A nanobody against the bacterial divalent-cation tolerance protein CutA

The surface of CutA that this nanobody covers is mostly helical. One helix presents basic side chains beside a small hydrophobic patch and runs into a short loop, while a second helical stretch contributes glutamates and glutamines. All structures and binding outcomes here are computed predictions, not measurements.

The target sequence is: MDLRWVYITVGSKEEARRIGKVLVTSKLVACVNIFDRMNSIYYWDGKLQDDTEAVLIAKTTRERLPEVFEAVKQQHGYEIPCMISLPIMEGFDPFLKWIEKEVEPG

The starting nanobody is: EVQLVESGGGLVQAGGSLRLSCAASGSIEDDDVLGWYRQAPGKQRVVVASILDPRLIYYSNSVKGRFTISRDNAKNTVYLQMNSLKPEDTAVYYCWLLDDDINPYWGQGTQVTVSS

Modelled complex:
Amino acid sequence: MDLRWVYITVGSKEEARRIGKVLVTSKLVACVNIFDRMNSIYYWDGKLQDDTEAVLIAKTTRERLPEVFEAVKQQHGYEIPCMISLPIMEGFDPFLKWIEKEVEPG
Amino acid sequence: EVQLVESGGGLVQAGGSLRLSCAASGSIEDDDVLGWYRQAPGKQRVVVASILDPRLIYYSNSVKGRFTISRDNAKNTVYLQMNSLKPEDTAVYYCWLLDDDINPYWGQGTQVTVSS
């Protein structure tokens, strides 16, 4: 079992919800969690930015991850969108098994 | 309540093409997710493609590059253009819709049979 916690930033909660619906209904991720009103502070073209964005967190398997990134990239307006994953090292075993089952290819 | 009616299925030779259509009984809204699932004999129903808007499209790896999903909200219709068909594509194809309130709707299915 090789599970991934996926962190994605998007311009708004509405966009996060749209992406989340497609990811879950396409069985690419087991679930999504959406957090609104996130401050992003970073340099862009040498200028300091202070944006309000949203966070989309998804849980899936390593095997599905390339398809998740491709689906999100098609939606994102940025050429280099923030999309990263972390390994889920341990957790509540029934939940971990549920993630694997939900995204298992048919 | 939305009703979905698929059409365009049938028998086709391997390498051929089919275009599936799915007509909705009500308005298709911009934030509705539309898509196609298929179920081969003895298998579970699996996702083929889904679309919310032209920039948010998913294709399963088994059909990517061969199938194209599109939607025409003015006609309340979603399409699946299936090219380079293989015997492995033989299945019942189901149209589905997820509205903005997370209510799922399914069509009755249309048979696609690809002969070698």
């Amino acid at each position: 079992m090789d599970l991934r916690w996926v962190y994605i930033t998007v311009g708004s909660k509405e966009e996060a919800r749209r992406i989340g619906k497609v990811l879950v209904t396409s069985k690419l991720v087991a679930c999504v969690n959406i957090f609104d009103r996130m401050n992003s502070i970073y340099y862009w073209d040498g200028k300091l930015q202070d944006d309000t964005e949203a966070v989309l967190i998804a849980k899936t398997t390593r095997e599905r991850l390339p398809e998740v990134f491709e689906a999100v990239k098609q939606q994102h307006g940025y050429e280099i969108p923030c999309m990263i994953s972390l390994p889920i090292m341990e957790g509540f075993d029934p939940f971990l098994k549920w993630i694997e089952k939900e995204v298992e290819p048919g | 309540e939305v009703q979905l009616v698929e059409s365009g299925g049938g028998l086709v030779q391997a390498g051929g093409s089919l275009r599936l259509s799915c007509a909705a009984s009500g308005s298709i809204e911009d934030d509705d997710v539309l898509g196609w699932y298929r179920q081969a004999p003895g298998k579970q129903r699996v996702v083929v493609a889904s679309i919310l808007d032209p920039r948010l499209i998913y294709y399963s790896n088994s059909v990517k590059g061969r199938f194209t999903i599109s939607r025409d909200n003015a006609k309340n219709t979603v399409y699946l253009q299936m090219n380079s068909l293989k015997p492995e594509d033989t299945a019942v194809y189901y149209c589905w819709l997820l509205d903005d309130d997370i209510n799922p709707y399914w069509g009755q299915g249309t048979q696609v049979t690809v002969s070698s």

Numbering runs sequentially along each chain, without an antibody scheme. At the start, binder D31 and D53 pair with target R18, and binder D100 with target R17 and K21. The nanobody's L52 and L56 cover target V22, while its Y58 lies against target S26, L28 and E67. Each round makes substitutions in the template, meaning the best design so far.

Round 1 tries D53Y, which according to the structural model decreases binding. The CDR2 aspartate forms a salt bridge with target R18, and the tyrosine variant cannot be placed reliably. The bulky ring may fit poorly here, though this result cannot separate added size from lost charge.

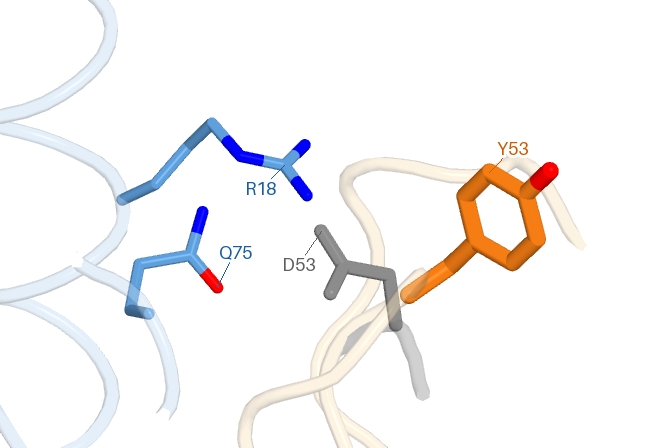
Binder D53Y near target R18 and Q75, with the old side chain in gray, the new one in orange and target residues in blue. Each close-up shows one of several predicted models, with close polar atoms joined by dashes; only those that persist from model to model count as bonds in the text.

Round 2 concerns I102V in CDR3, and predicted binding worsens. The isoleucine rests against target K21, whose long aliphatic stem offers a hydrophobic surface. There is no dependable structure for the variant, but valine, one carbon smaller, plausibly covers that stem less well.

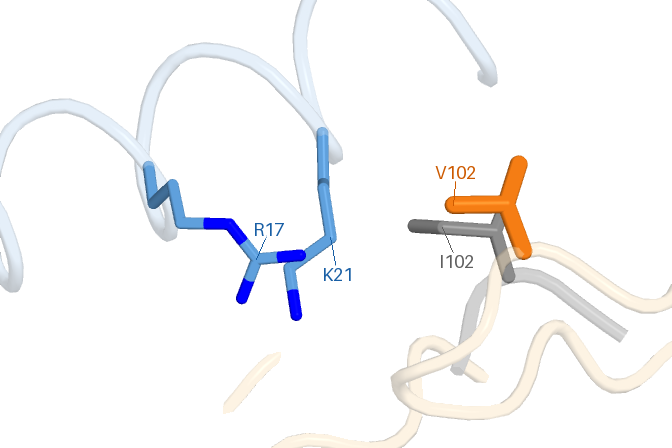
Binder I102V beside target R17 and K21.

Carrying D100A in round 3, the modelled complex appears less stable than the template. This CDR3 aspartate makes salt bridges to target R17 and K21, plus a backbone hydrogen bond to R17. The variant's pose is uncertain, but alanine cannot pair with either charge, which is the likely cost.

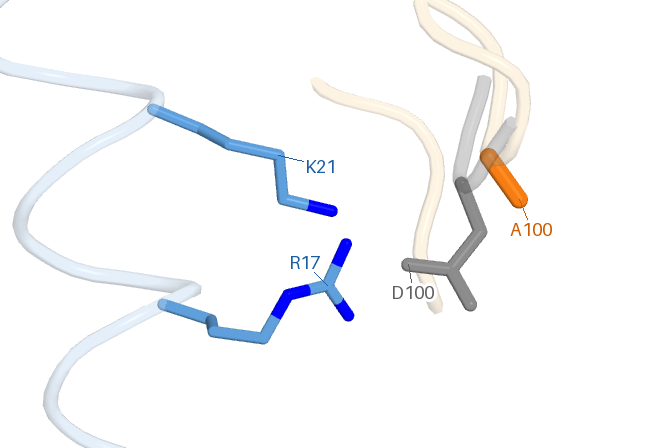
Binder D100A with target R17 and K21.

In round 4, S50E with L98F produces much looser predicted binding than the template. Binder S50, in CDR2, hydrogen bonds to target S26, and L98, in CDR3, leans on target K21. Both replacements are larger and could crowd the helix, but with no trustworthy pose and two changes at once, neither can be singled out.

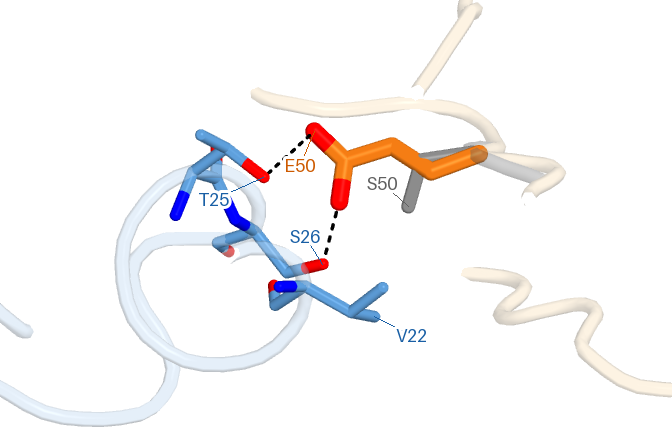
Binder S50E facing target V22, T25 and S26.

Round 5 combines S50A and D100W, and the model has binding decreasing sharply. Alanine lacks the hydroxyl that bonds to target S26, and tryptophan lacks the charge that engages target R17 and K21. No clear binding mode emerges. Since removing D100 is already unfavorable alone, that loss probably contributes.

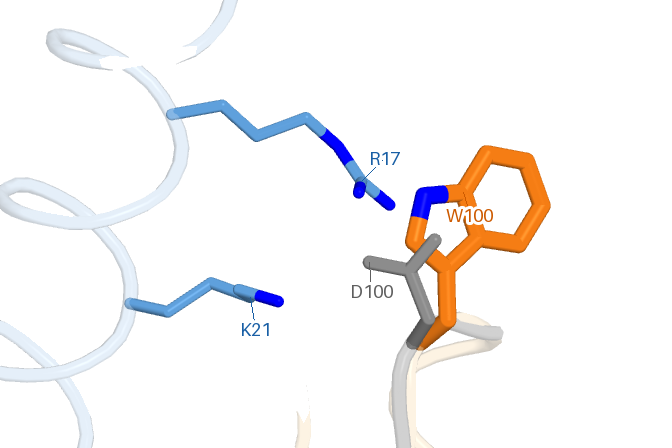
Binder D100W near target R17 and K21, with the variant laid onto the earlier design's pose.

Round 6 turns to D31E and S50T, and predicted binding improves. In CDR1, E31 keeps the salt bridge to target R18 and the backbone hydrogen bond to target K21, and its longer chain now also lies along R18. Binder T50 retains the hydrogen bond to target S26 and adds packing there. Each preserves a polar interaction while supplying an extra carbon, so either could account for the gain. Both enter the template.

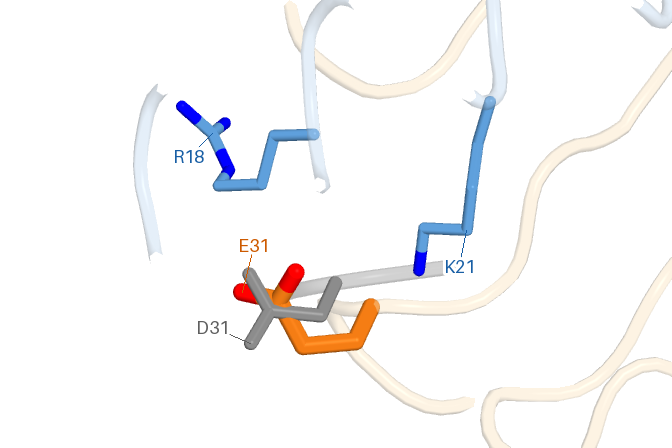
Binder D31E alongside target R18 and K21.

With L52N and L98F in round 7, the computed complex appears far less stable than the template. Binder L52 sits on target R18 and V22, whereas L98 now only grazes target T25. The variant has no reliable geometry. A short amide may cover the valine poorly, but L98F has now featured in two large losses and is also suspect.

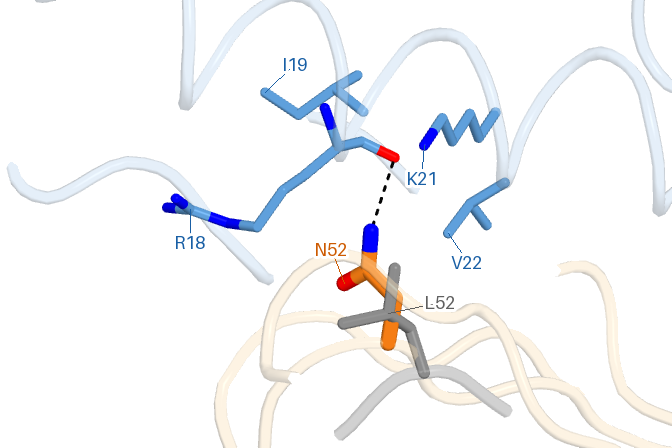
Binder L52N among target R18, I19, K21 and V22.

In round 8, D53S with I102L gives tighter predicted binding than the template. Serine gives up the salt bridge to target R18 and merely brushes target Q75, while leucine maintains the contact with target K21. That salt bridge therefore seems dispensable, perhaps because binder E31 already pairs with the arginine, and the trouble with D53Y looks more like bulk. The credit cannot be divided, and both substitutions are carried forward.

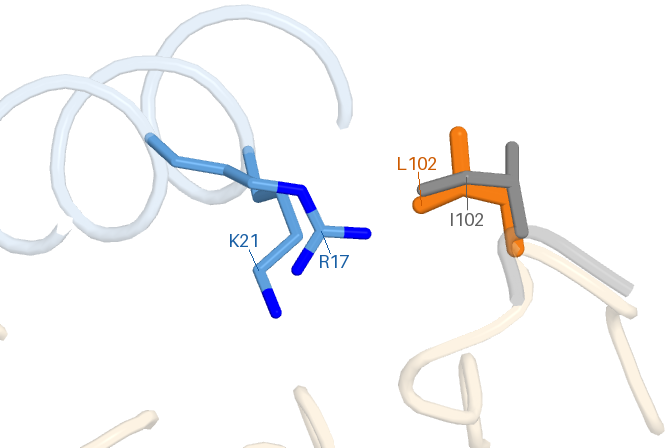
Binder I102L next to target R17 and K21.

According to the model, L56A in round 9 greatly decreases binding. This CDR2 leucine nestles among target R18, I19, V22 and Q75, spanning both helical stretches. The alanine variant cannot be positioned with confidence, and a lone methyl group presumably leaves much of that space empty.

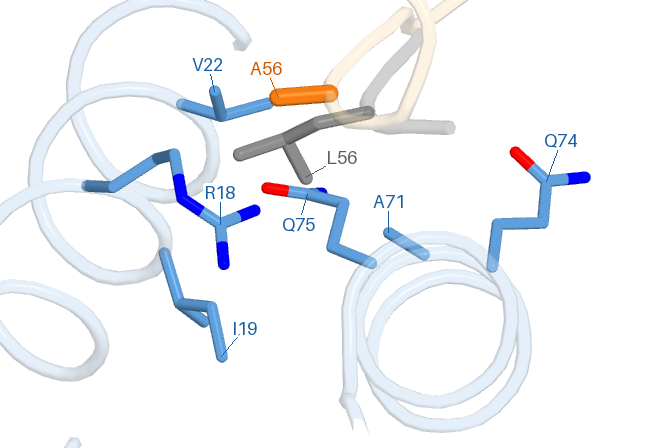
Binder L56A amid target R18, I19, V22, A71, Q74 and Q75.

The substitution in round 10 is R55K, and predicted binding holds about level. Either residue hydrogen bonds through its backbone to the backbone of target Q75. A main-chain contact should care little which long basic side chain is attached. The template keeps R55.

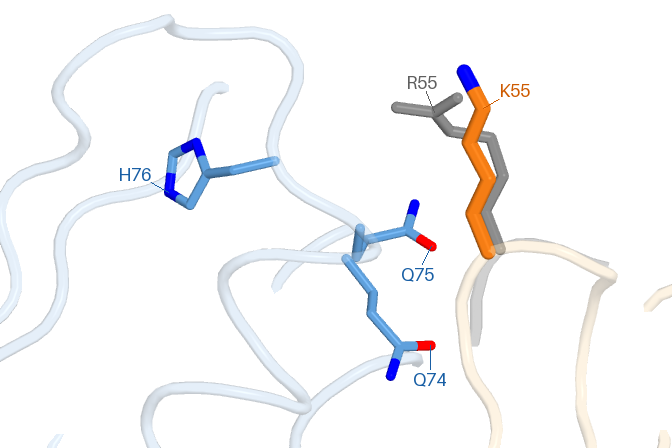
Binder R55K near target Q74, Q75 and H76.

Carrying P104M in round 11, the modelled complex appears more stable than the template. Neither proline nor methionine at this CDR3 position touches the target consistently. Elsewhere, binder V47 gains packing against target K27 and binder L98 against target K21, while binder T50 loses its packing on target S26. Releasing proline's backbone constraint may let the loop settle differently, although the contacts give no direct explanation. M104 joins the template.

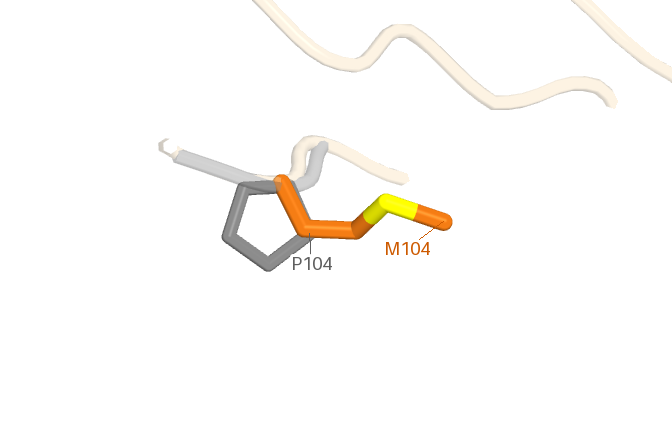
Binder P104M, with no target residue close enough to be drawn.

In round 12, I57N with Y58L produces far looser computed binding than the template. Binder Y58 lies across target S26, L28 and E67 and hydrogen bonds to R64 and E67, whereas leucine retains only the L28 contact. Binder position 57 loses its faint touch on target Q74. The nanobody also shifts, its L52 and S53 picking up contacts among target A71, Q74 and Q75 while its E31 lets go of target R18 and K21. Losing the tyrosine's ring and hydroxyl is a plausible cause, though it is not tested alone.

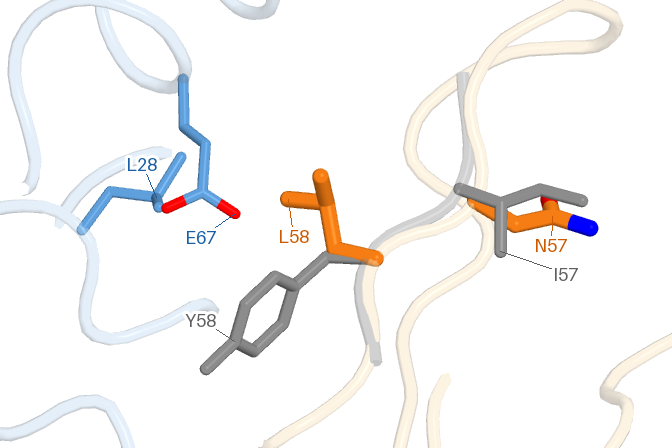
Binder Y58L and I57N with target L28 and E67, the old binder laid onto the new pose.

Round 13 makes Y58R alone, which the model says decreases binding. Arginine still lies against target S26 and L28, reaches A71, and trades the tyrosine's hydrogen bonds for salt bridges to E67 and E70. Framework contacts rearrange near the target's C terminus, binder R55 loses its backbone bond to target Q75, and binder L56 comes off target R18. The new charge pairs apparently fail to make up for the ring's fit and these neighboring losses.

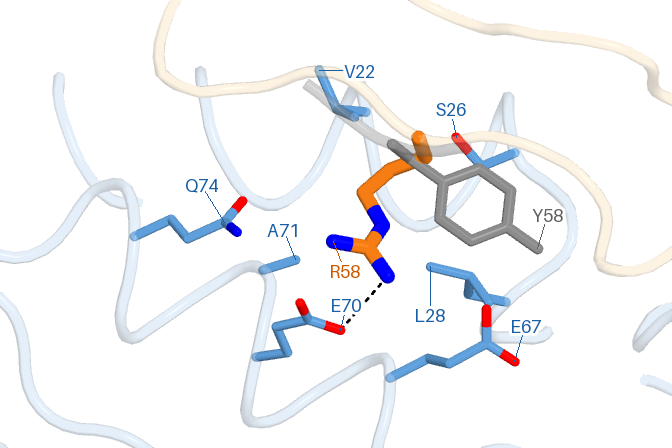
Binder Y58R with nearby target residues including S26, L28, E67, E70 and A71.

For round 14 the pair is L52E and I57N, and predicted binding is essentially unchanged. Glutamate preserves leucine's packing on target R18 and V22 and adds a salt bridge to R18, while asparagine turns a glancing contact with target Q74 into a hydrogen bond. However, binder E31 loses its packing and salt bridge with R18, so the arginine may simply be exchanging partners. That I57N is tolerated here also points toward Y58L as the problem in round 12. Neither substitution is kept.

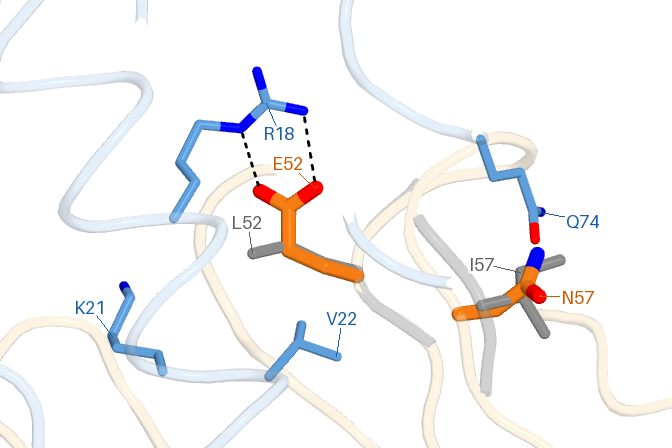
Binder L52E and I57N with target R18, K21, V22 and Q74.

With E31Y and L98E in round 15, the predicted complex looks much less stable than the template. Tyrosine removes the acid that pairs with target R18, and glutamate puts a charge where leucine rests on target K21. An acid beside a lysine might seem attractive, but burying it can be costly. Without a credible pose, either change could be responsible.

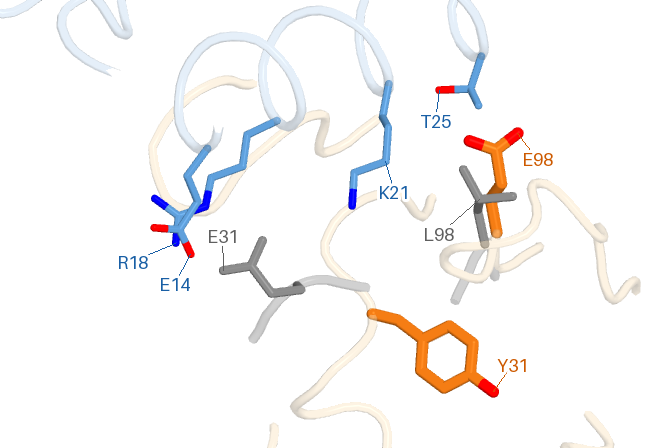
Binder E31Y and L98E near target E14, R18, K21 and T25, with the variant laid onto the earlier design's pose.

In round 16, E31W with V33Q yields far looser modelled binding than the template. Target R18 again loses its acidic partner, this time to a bulky indole, and the compact CDR1 valine against target K21 and V22 becomes longer and polar. Both changes could disturb the fit along the helix, but the variant's placement is too uncertain to tell.

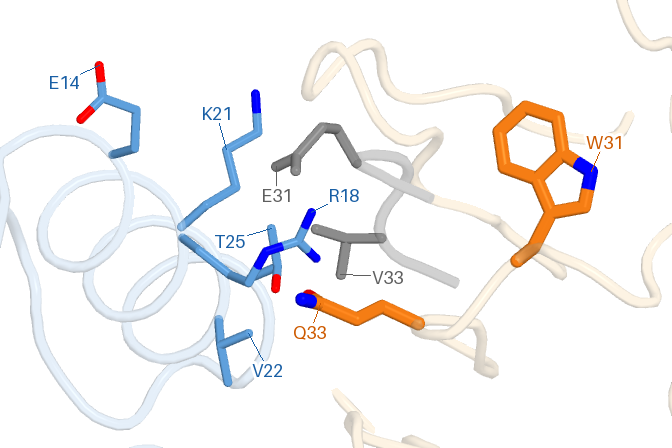
Binder V33Q and E31W with target E14, R18, K21, V22 and T25.

According to the structural model, T50N in round 17 decreases binding. Threonine hydrogen bonds to target S26, whereas asparagine bonds to both T25 and S26, and binder R55 gains a bond to the backbone of target H76. These added contacts do not explain the loss. Perhaps stripping water from the amide costs more than its bonds return. T50 stays.

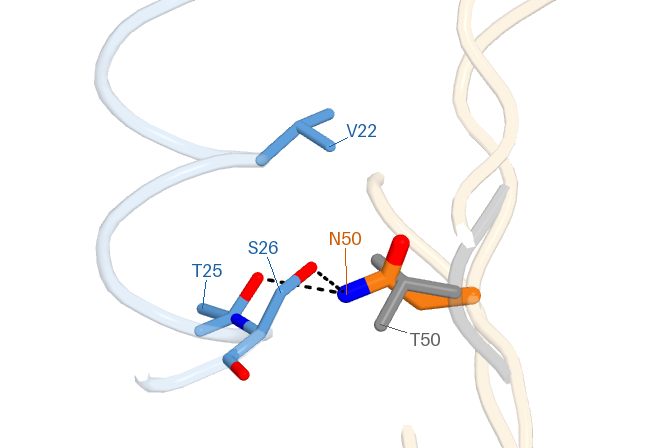
Binder T50N facing target V22, T25 and S26.

The best design overall is the template from round 11, carrying D31E, S50T, D53S, I102L and P104M. It is predicted to bind far better than the starting nanobody, with moderate confidence in the modelled interface.

Its sequence is: EVQLVESGGGLVQAGGSLRLSCAASGSIEDEDVLGWYRQAPGKQRVVVATILSPRLIYYSNSVKGRFTISRDNAKNTVYLQMNSLKPEDTAVYYCWLLDDDLNMYWGQGTQVTVSS

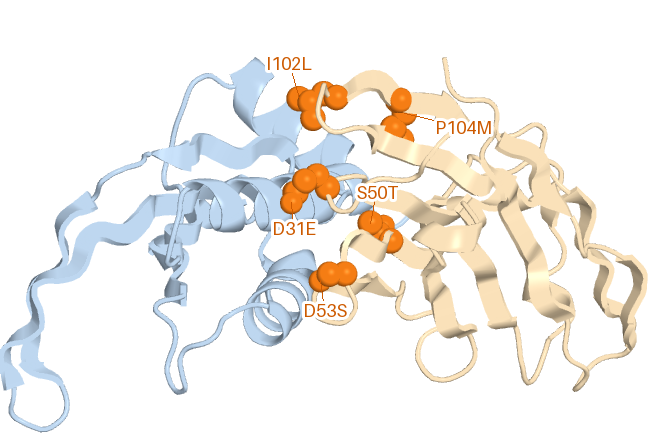
The whole final complex, with the target in pale blue, the binder in pale orange and side chains that differ from the start as orange spheres.

On this surface, the predictions favor a binder that meets the basic helix with well-placed acids and aliphatic packing. The acids are binder E31, against target R18, and binder D100, against target R17 and K21. The packing comes from binder L56, between the helices, and from binder V33, L52, L98 and L102 around target K21 and V22. At binder position 58, tyrosine is preferred, combining a flat ring over target S26 and L28 with hydrogen bonds to target R64 and E67. Small hydroxyl side chains suit binder positions 50 and 53, and methionine does better than proline at 104, apparently indirectly. Position 55 accepts either arginine or lysine, and 52 tolerates glutamate, at least alongside I57N.

The predictions disfavor shrinking binder positions 56 or 102, removing the acid at 100, replacing Y58, or putting tyrosine at 53 or asparagine at 50. Aromatics at 31 and 98 also fare badly, though they are seen only in paired substitutions. Extra salt bridges and hydrogen bonds do not by themselves improve predicted binding, and the favored designs are those that keep the close packing along the basic helix.